# A nanobody against a rhodanese domain-containing protein

Our target is a rhodanese domain-containing protein from unclassified Gammaproteobacteria.

Target sequence: MLKTLMFVPMFCMAFSAFAETKAPEFIDGTKRVTAEEVVELATNTPDLIIIDARKTSDRESAGWIEGSVGLPDYDTDAESLARHVPSKATPVLFYCNGVKCGRSVKSSKIAIESGYKNIYWFRGGWEEWTEKGMPETH

Starting nanobody, numbered sequentially along the chain: QVQLQESGGGLVQPGGSLRLSCAASGFTFSNYIVRWYRQAPGEEREFVAFILPSSGFTNYADSVKGRFTISRDNGKNTLYLQMNSLKPEDTAVYFCVAQNPNELPSWGQGTQVTVSS

This is the structural model for those sequences.
């Protein structure tokens, strides 16, 4: 009887190591925006809802984009979105810490699946915002 | 307990003016994002205006720009919506909405505005 050291089934765990450490460059169903474009949207799209997908503790300690509301990705679903975003046609923008943060990707995908029609994604997030010297609220 | 009470609605002729008030209890407006929405029968809620807490920055839906003015009086803990040059299309229930930036929004019960000759 051949002893199989081969049920190294834990080599399935190597699949977990394929997880990207960076957010994708684009999310189908969203418009990716820069910090400057966020300012443009806030000015020219007055019904825009800006959602900060960071953990509450990170938002409170680091500060936030004025006018944004905190809704962490782990609290985001169709119901919580409907409580923050008055209609499916309301423009909504998601951000988190930056290009290594998957929270805004998750929240954006939930919004897509929930039928929101005008979704913006600020991939550069809080890191880009502060790096560019944009106004901070704390 | 966050509670919002709108007042100042009513019946007005086209071209007339109304001032809506939104009084808050259980919190202070100074830290809250405040918005007005409106809803006509059978329609979705429509954004009207907002005012930001720190900067005081305001903005308006295109349909009301130049006619409506949002303001706040933090000493009275009251938000205002001055509505001038009213049109039949402005007929709706108007809602005050206040939101701590880290919490769910609180909605008032609404006040009816009817613009009719």
């Amino acid at each position: 009887m051949l002893k199989t050291l081969m049920f190294v089934p834990m080599f399935c765990m190597a699949f977990s190591a394929f997880a990207e450490t960076k957010a994708p460059e684009f999310i189908d169903g969203t418009k990716r925006v820069t910090a400057e474009e966020v300012v443009e949207l806030a000015t020219n799209t007055p019904d825009l809802i800006i959602i900060d997908a960071r953990k509450t503790s990170d938002r409170e300690s680091a500060g936030w984009i004025e006018g944004s509301v905190g809704l962490p990705d782990y609290d985001t679903d169709a119901e919580s979105l409907a409580r923050h975003v008055p209609s499916k046609a309301t423009p909504v923008l998601f951000y988190c810490n930056g290009v290594k943060c998957g929270r805004s990707v998750k929240s954006s995908k939930i919004a897509i699946e929930s039928g929101y029609k005008n979704i913006y994604w600020f991939r550069g997030g809080w890191e880009e915002w502060t790096e560019k010297g944009m106004p901070e609220t704390h | 307990q966050v509670q919002l009470q709108e007042s100042g609605g009513g019946l007005v002729q086209p071209g007339g003016s109304l001032r809506l008030s939104c009084a808050a209890s259980g919190f202070t407006f100074s830290n809250y994002i405040v918005r007005w929405y409106r809803q006509a029968p059978g329609e979705e809620r429509e954004f009207v205006a907002f005012i930001l807490p720190s900067s005081g920055f305001t903005n308006y839906a295109d349909s009301v720009k130049g006619r409506f003015t949002i303001s706040r009086d933090n000493g009275k803990n009251t938000l205002y919506l001055q509505m001038n040059s009213l049109k039949p299309e402005d007929t709706a229930v108007y809602f005050c909405v206040a939101q701590n930036p880290n919490e769910l929004p609180s909605w008032g019960q609404g006040t009816q505005v009817t613009v009719s000759s």

Every structure and binding effect here is a model prediction, and none is an experimental finding.

## CDR2 and CDR3

Under L52F, predicted binding is greatly impaired. In the binder's CDR2, Leu52 rests against the target's Glu66 and Gly67. With phenylalanine there is no reliable pose, so perhaps the rigid ring fits poorly.

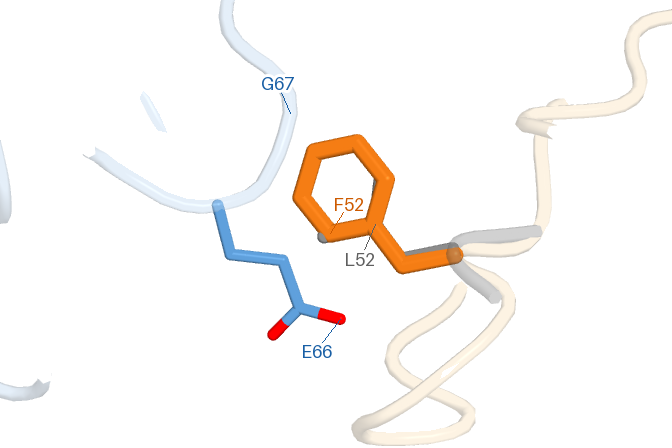
L52F laid onto the earlier pose near target Glu66 and Gly67, with the old side chain gray, the new one orange and target residues blue. Dashes in these pictures mark polar contacts in a single prediction; the description keeps to bonds found in a majority of the models.

The way I read the prediction, L104H with P105Y is a large loss for binding. In CDR3, Tyr105 reaches the target's His84 as well as Arg83, but the more polar His104 gives up leucine's hold on both. Either edit could be responsible.

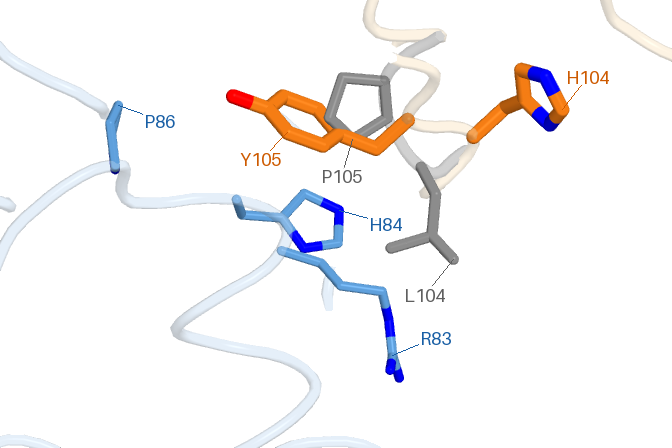
L104H and P105Y beside target Arg83, His84 and Pro86.

With E103S, the binder is predicted to outperform the working design, so we keep the edit. Glutamate and serine both merely graze the target's His84. The contacts don't explain the gain from this smaller, uncharged CDR3 residue.

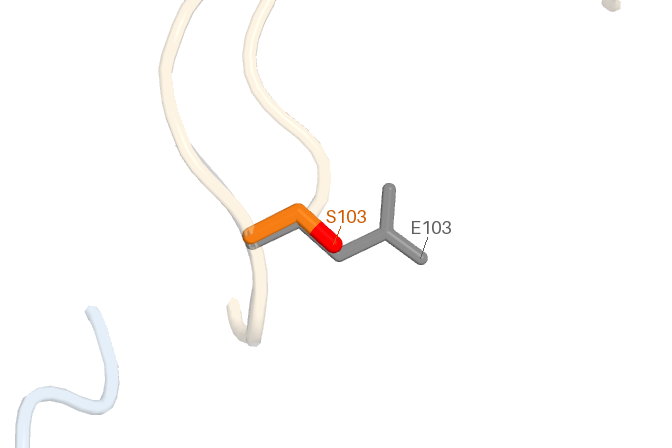
E103S, with no target residue close enough to draw.

Relative to the working design, S55G with L104I is expected to bind far worse. Ile104 still meets the target's Arg83 and His84. In CDR2, Gly55 loses serine's hydrogen bonds to target Glu66, although binder Ser54 gains one. A looser loop or isoleucine's different branching could be the cost.

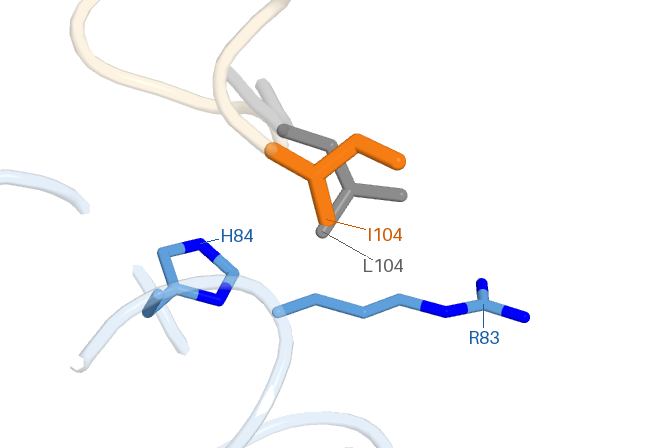
L104I beside target Arg83 and His84.

Should the binder carry P101L and S103N, its predicted affinity will fall sharply. Asn103 gains contacts with the target's Leu71 and His84, and Leu101 leans on target Trp64. But the backbone hydrogen bonds from Pro101 to target Arg59 and Gly70 vanish, as does binder Asn102's bond to Arg59. The new contacts apparently cannot compensate.

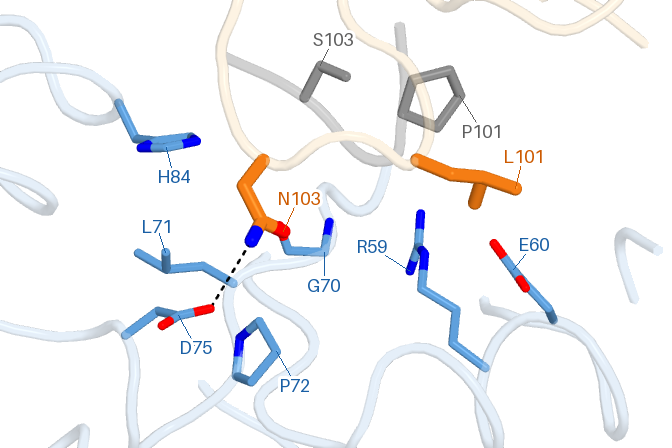
P101L and S103N near target Arg59, Gly70, Leu71 and His84.

## Around the target's Ala42, Pro46 and Gly67

Checked computationally, F50M with L52R looks like an upgrade, and both CDR2 edits join the working design. Met50 takes over phenylalanine's contact with the target's Pro46. Arg52 leaves target Glu66 and Gly67 to hydrogen-bond with the backbone of Ala42.

The binder's Ser54 and Ser55 lose their bonds to Glu66. In exchange, its Arg35 bonds to the target backbone at Pro46 and Leu48, and its Gln99 to the backbone at Gly67. I infer that the nanobody settles a little differently.

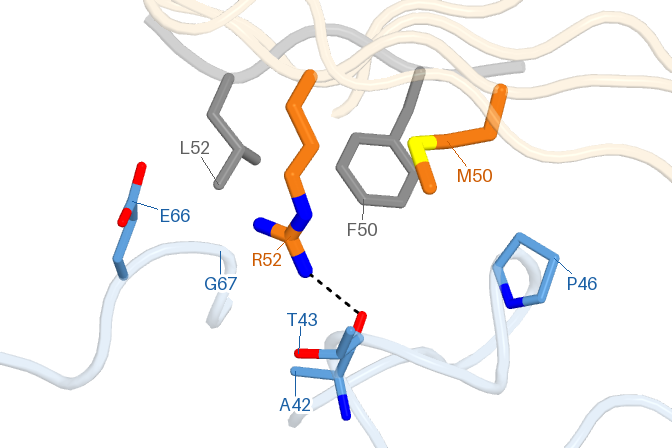
F50M and L52R near target Ala42, Pro46, Glu66 and Gly67.

Under R52S and N59K, modelled binding is severely impaired, and no convincing pose emerges. Serine is probably too short for arginine's bond to the target's Ala42. Lysine puts a long, charged chain where the binder's Asn59 lies against target Pro46. We can't separate the two effects.

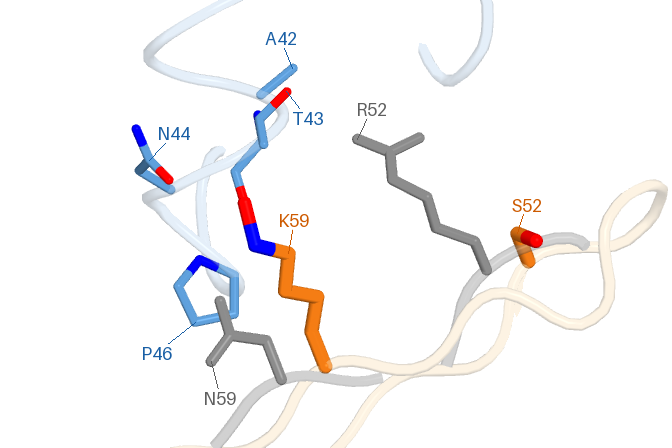
R52S and N59K near target Ala42, Thr43 and Pro46.

The way I see it, R52G with P101L is a heavy predicted loss. Without a dependable pose, we can only note what is replaced: the arginine that reaches the target's Ala42, and the proline whose backbone bonds to target Arg59 and Gly70.

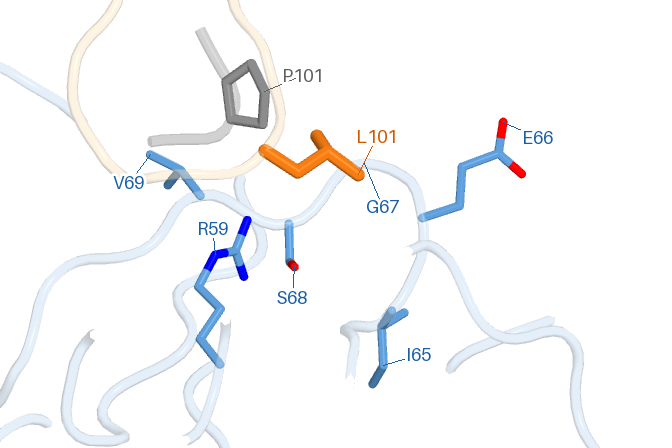
P101L laid onto the earlier pose near target Arg59 and residues Ile65 to Val69.

## Around the target's Arg59 and Gly70

With N59D and P101D, the binder is predicted to underperform the working design badly. Its Asp59 keeps the contact with target Pro46. Its Asp101 keeps the backbone bond to target Arg59 and touches Trp64, but loses the bond to Gly70. That loss, or the two added negative charges, may matter.

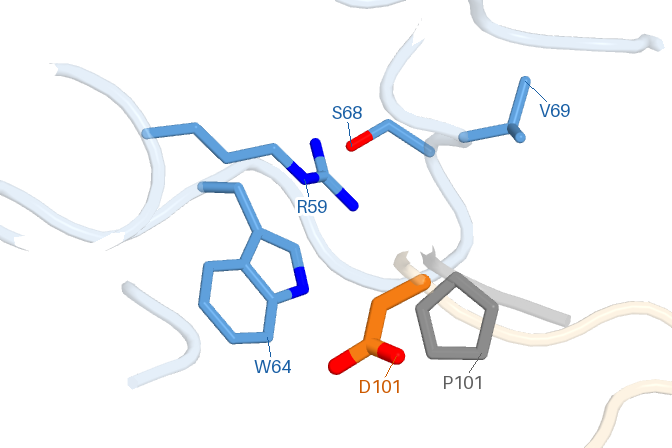
P101D near target Arg59, Trp64 and Val69.

Relative to the working design, P101Q is expected to bind much worse. Gln101 retains both backbone bonds, to the target's Arg59 and Gly70, and adds packing and a hydrogen bond with Trp64. So contacts don't explain this result. My inference is that proline's ring holds CDR3 in a useful shape.

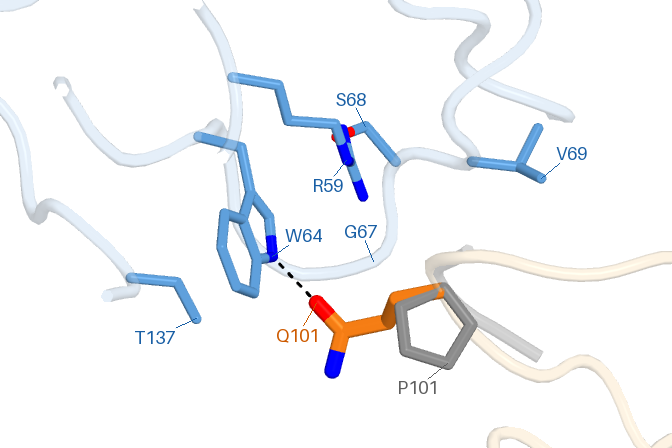
P101Q near target Arg59, Trp64 and Val69.

## From the target's Pro46 to Val69

Should the binder carry P53W and Q99S, its computed affinity will drop steeply. Pro53 only brushes the target's Glu66, and tryptophan finds no lasting partner. Ser99 loses glutamine's bond to the target's Gly67 backbone, presumably for lack of reach. Binder Arg52 also trades target Ala42 for a salt bridge with Glu66.

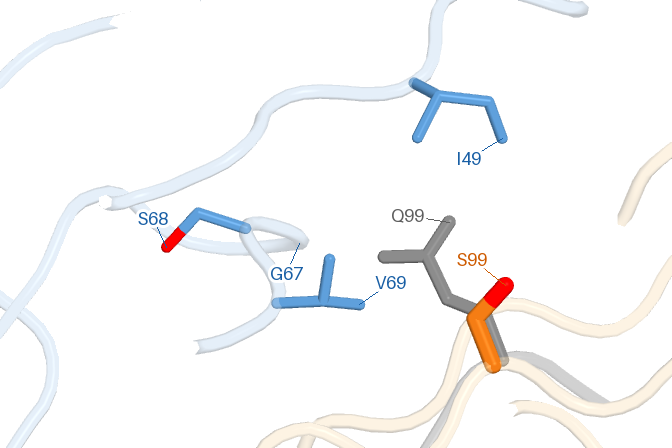
Q99S near target Gly67, Ser68 and Val69.

Checked in the model, M50F looks like a major downgrade. Met50 lies against the target's Pro46, and restoring phenylalanine leaves no reliable pose. Yet phenylalanine packs there in the starting design. I suspect that, with the binder's Arg52 in place, this position needs methionine's flexibility.

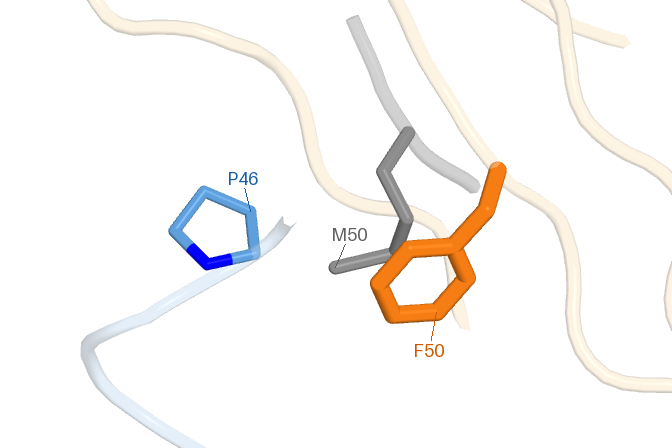
M50F beside target Pro46.

Under R35H and R52T, predicted binding is strongly impaired, and the pose becomes uncertain. In CDR1, Arg35 bonds to the target backbone at Pro46 and Leu48 and lies against Asp47, while Arg52 reaches target Ala42. Arginine is a long hydrogen-bond donor, well suited to backbone carbonyls, and both replacements are shorter.

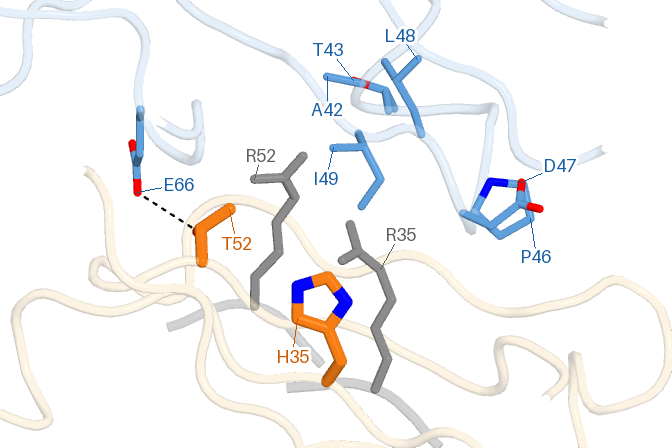
R35H and R52T near target Ala42, Pro46, Asp47 and Leu48.

## CDR3 and its neighbors

As I read the model, P101T with S103P is a large loss for binding. Neither new residue holds on to the target. The bonds from binder Pro101 to target Arg59 and Gly70 go, along with Asn102's bond to Arg59, though binder Arg52 gains a salt bridge with target Glu66. Moving the proline plausibly reshapes the loop.

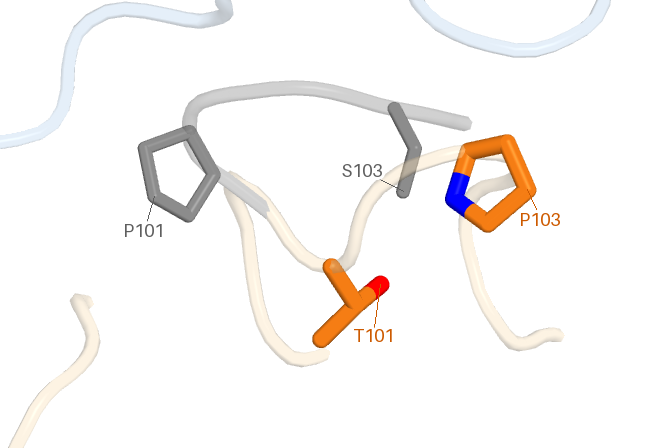
P101T and S103P, with the old binder laid onto the new pose and no target residue close enough to draw.

With R35H and P101Y, the binder is predicted to fall far short of the working design. No trustworthy pose appears. The pair removes the arginine at the target's Pro46 and Leu48 and the proline at target Arg59 and Gly70, so two anchors may be disturbed at once.

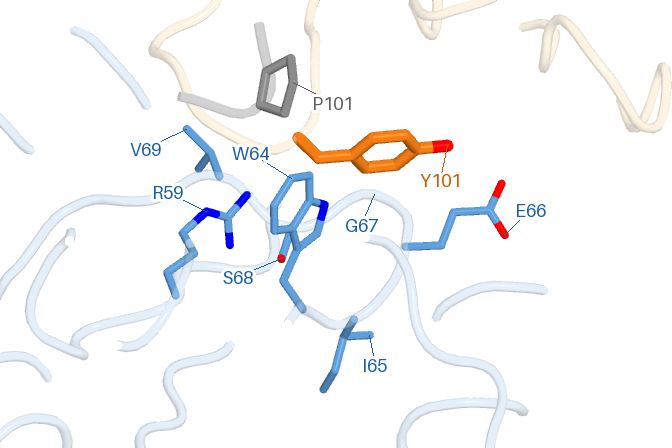
P101Y laid onto the earlier pose near target Arg59, Trp64 and Val69.

Relative to the working design, Q99R is expected to bind far worse, with no settled pose. The binder's Gln99 hydrogen-bonds to the target's Gly67 backbone. Arginine can donate such bonds too, but its extra length and charge may not fit here.

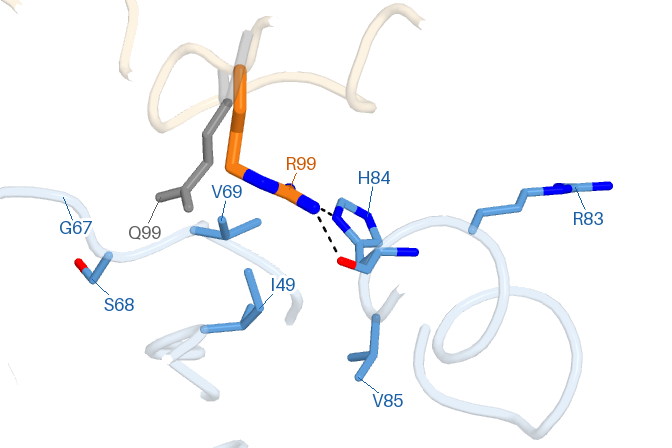
Q99R near target Gly67, Val69, Arg83 and His84.

Should the binder carry P53A and L104P, its predicted affinity will rise, so we keep both. Ala53 makes no lasting target contact, while Pro104 preserves leucine's packing on the target's Arg83 and His84. The binder even loses contacts: Ile33 with target Gly67, Arg52 with Ala42, and Pro105 with Arg83. Contacts don't explain the gain, though a stiffer CDR3 might.

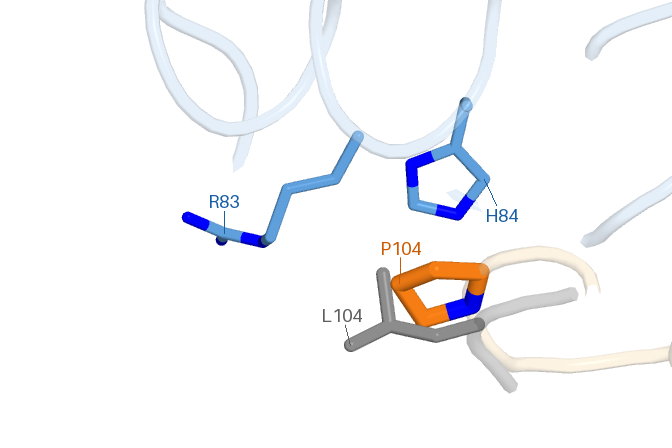
L104P beside target Arg83 and His84.

## The whole interface

The best design carries F50M, L52R, P53A, E103S and L104P. It is predicted to bind far better than the start, with a confidently modelled interface.

Final sequence: QVQLQESGGGLVQPGGSLRLSCAASGFTFSNYIVRWYRQAPGEEREFVAMIRASSGFTNYADSVKGRFTISRDNGKNTLYLQMNSLKPEDTAVYFCVAQNPNSPPSWGQGTQVTVSS

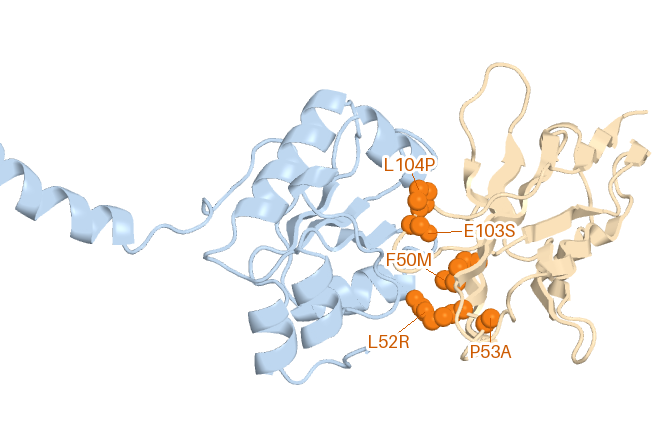
The final complex, with the target pale blue, the binder pale orange and side chains that differ from the start as orange spheres.

So what does this target want? Around its Pro46, the predictions favor a binder with Arg35 bonding to backbone, and Phe47, Met50 and Asn59 packing alongside. Asn59 and Phe57 also meet target Thr43. Arginine is favored at binder position 52, although its bond to target Ala42 is absent from the final model.

In CDR3, they favor Gln99 for the target's Gly67 backbone, Pro101 for Arg59 and Gly70, and Asn102 for Arg59. A small serine suits position 103, and prolines at 104 and 105 cover the target's Arg83 and His84 between them. The framework's Tyr37, Arg45 and Trp107 rest on target Pro86, though no edit tests them.

The predictions argue against phenylalanine at 52, phenylalanine at 50 alongside Arg52, and arginine at 99. Shorter residues in place of Arg35, Arg52 or Gln99 also fare poorly, but appear only in paired edits. Above all, they favor keeping Pro101: every design that replaces it is predicted to bind far worse, even when it gains contacts.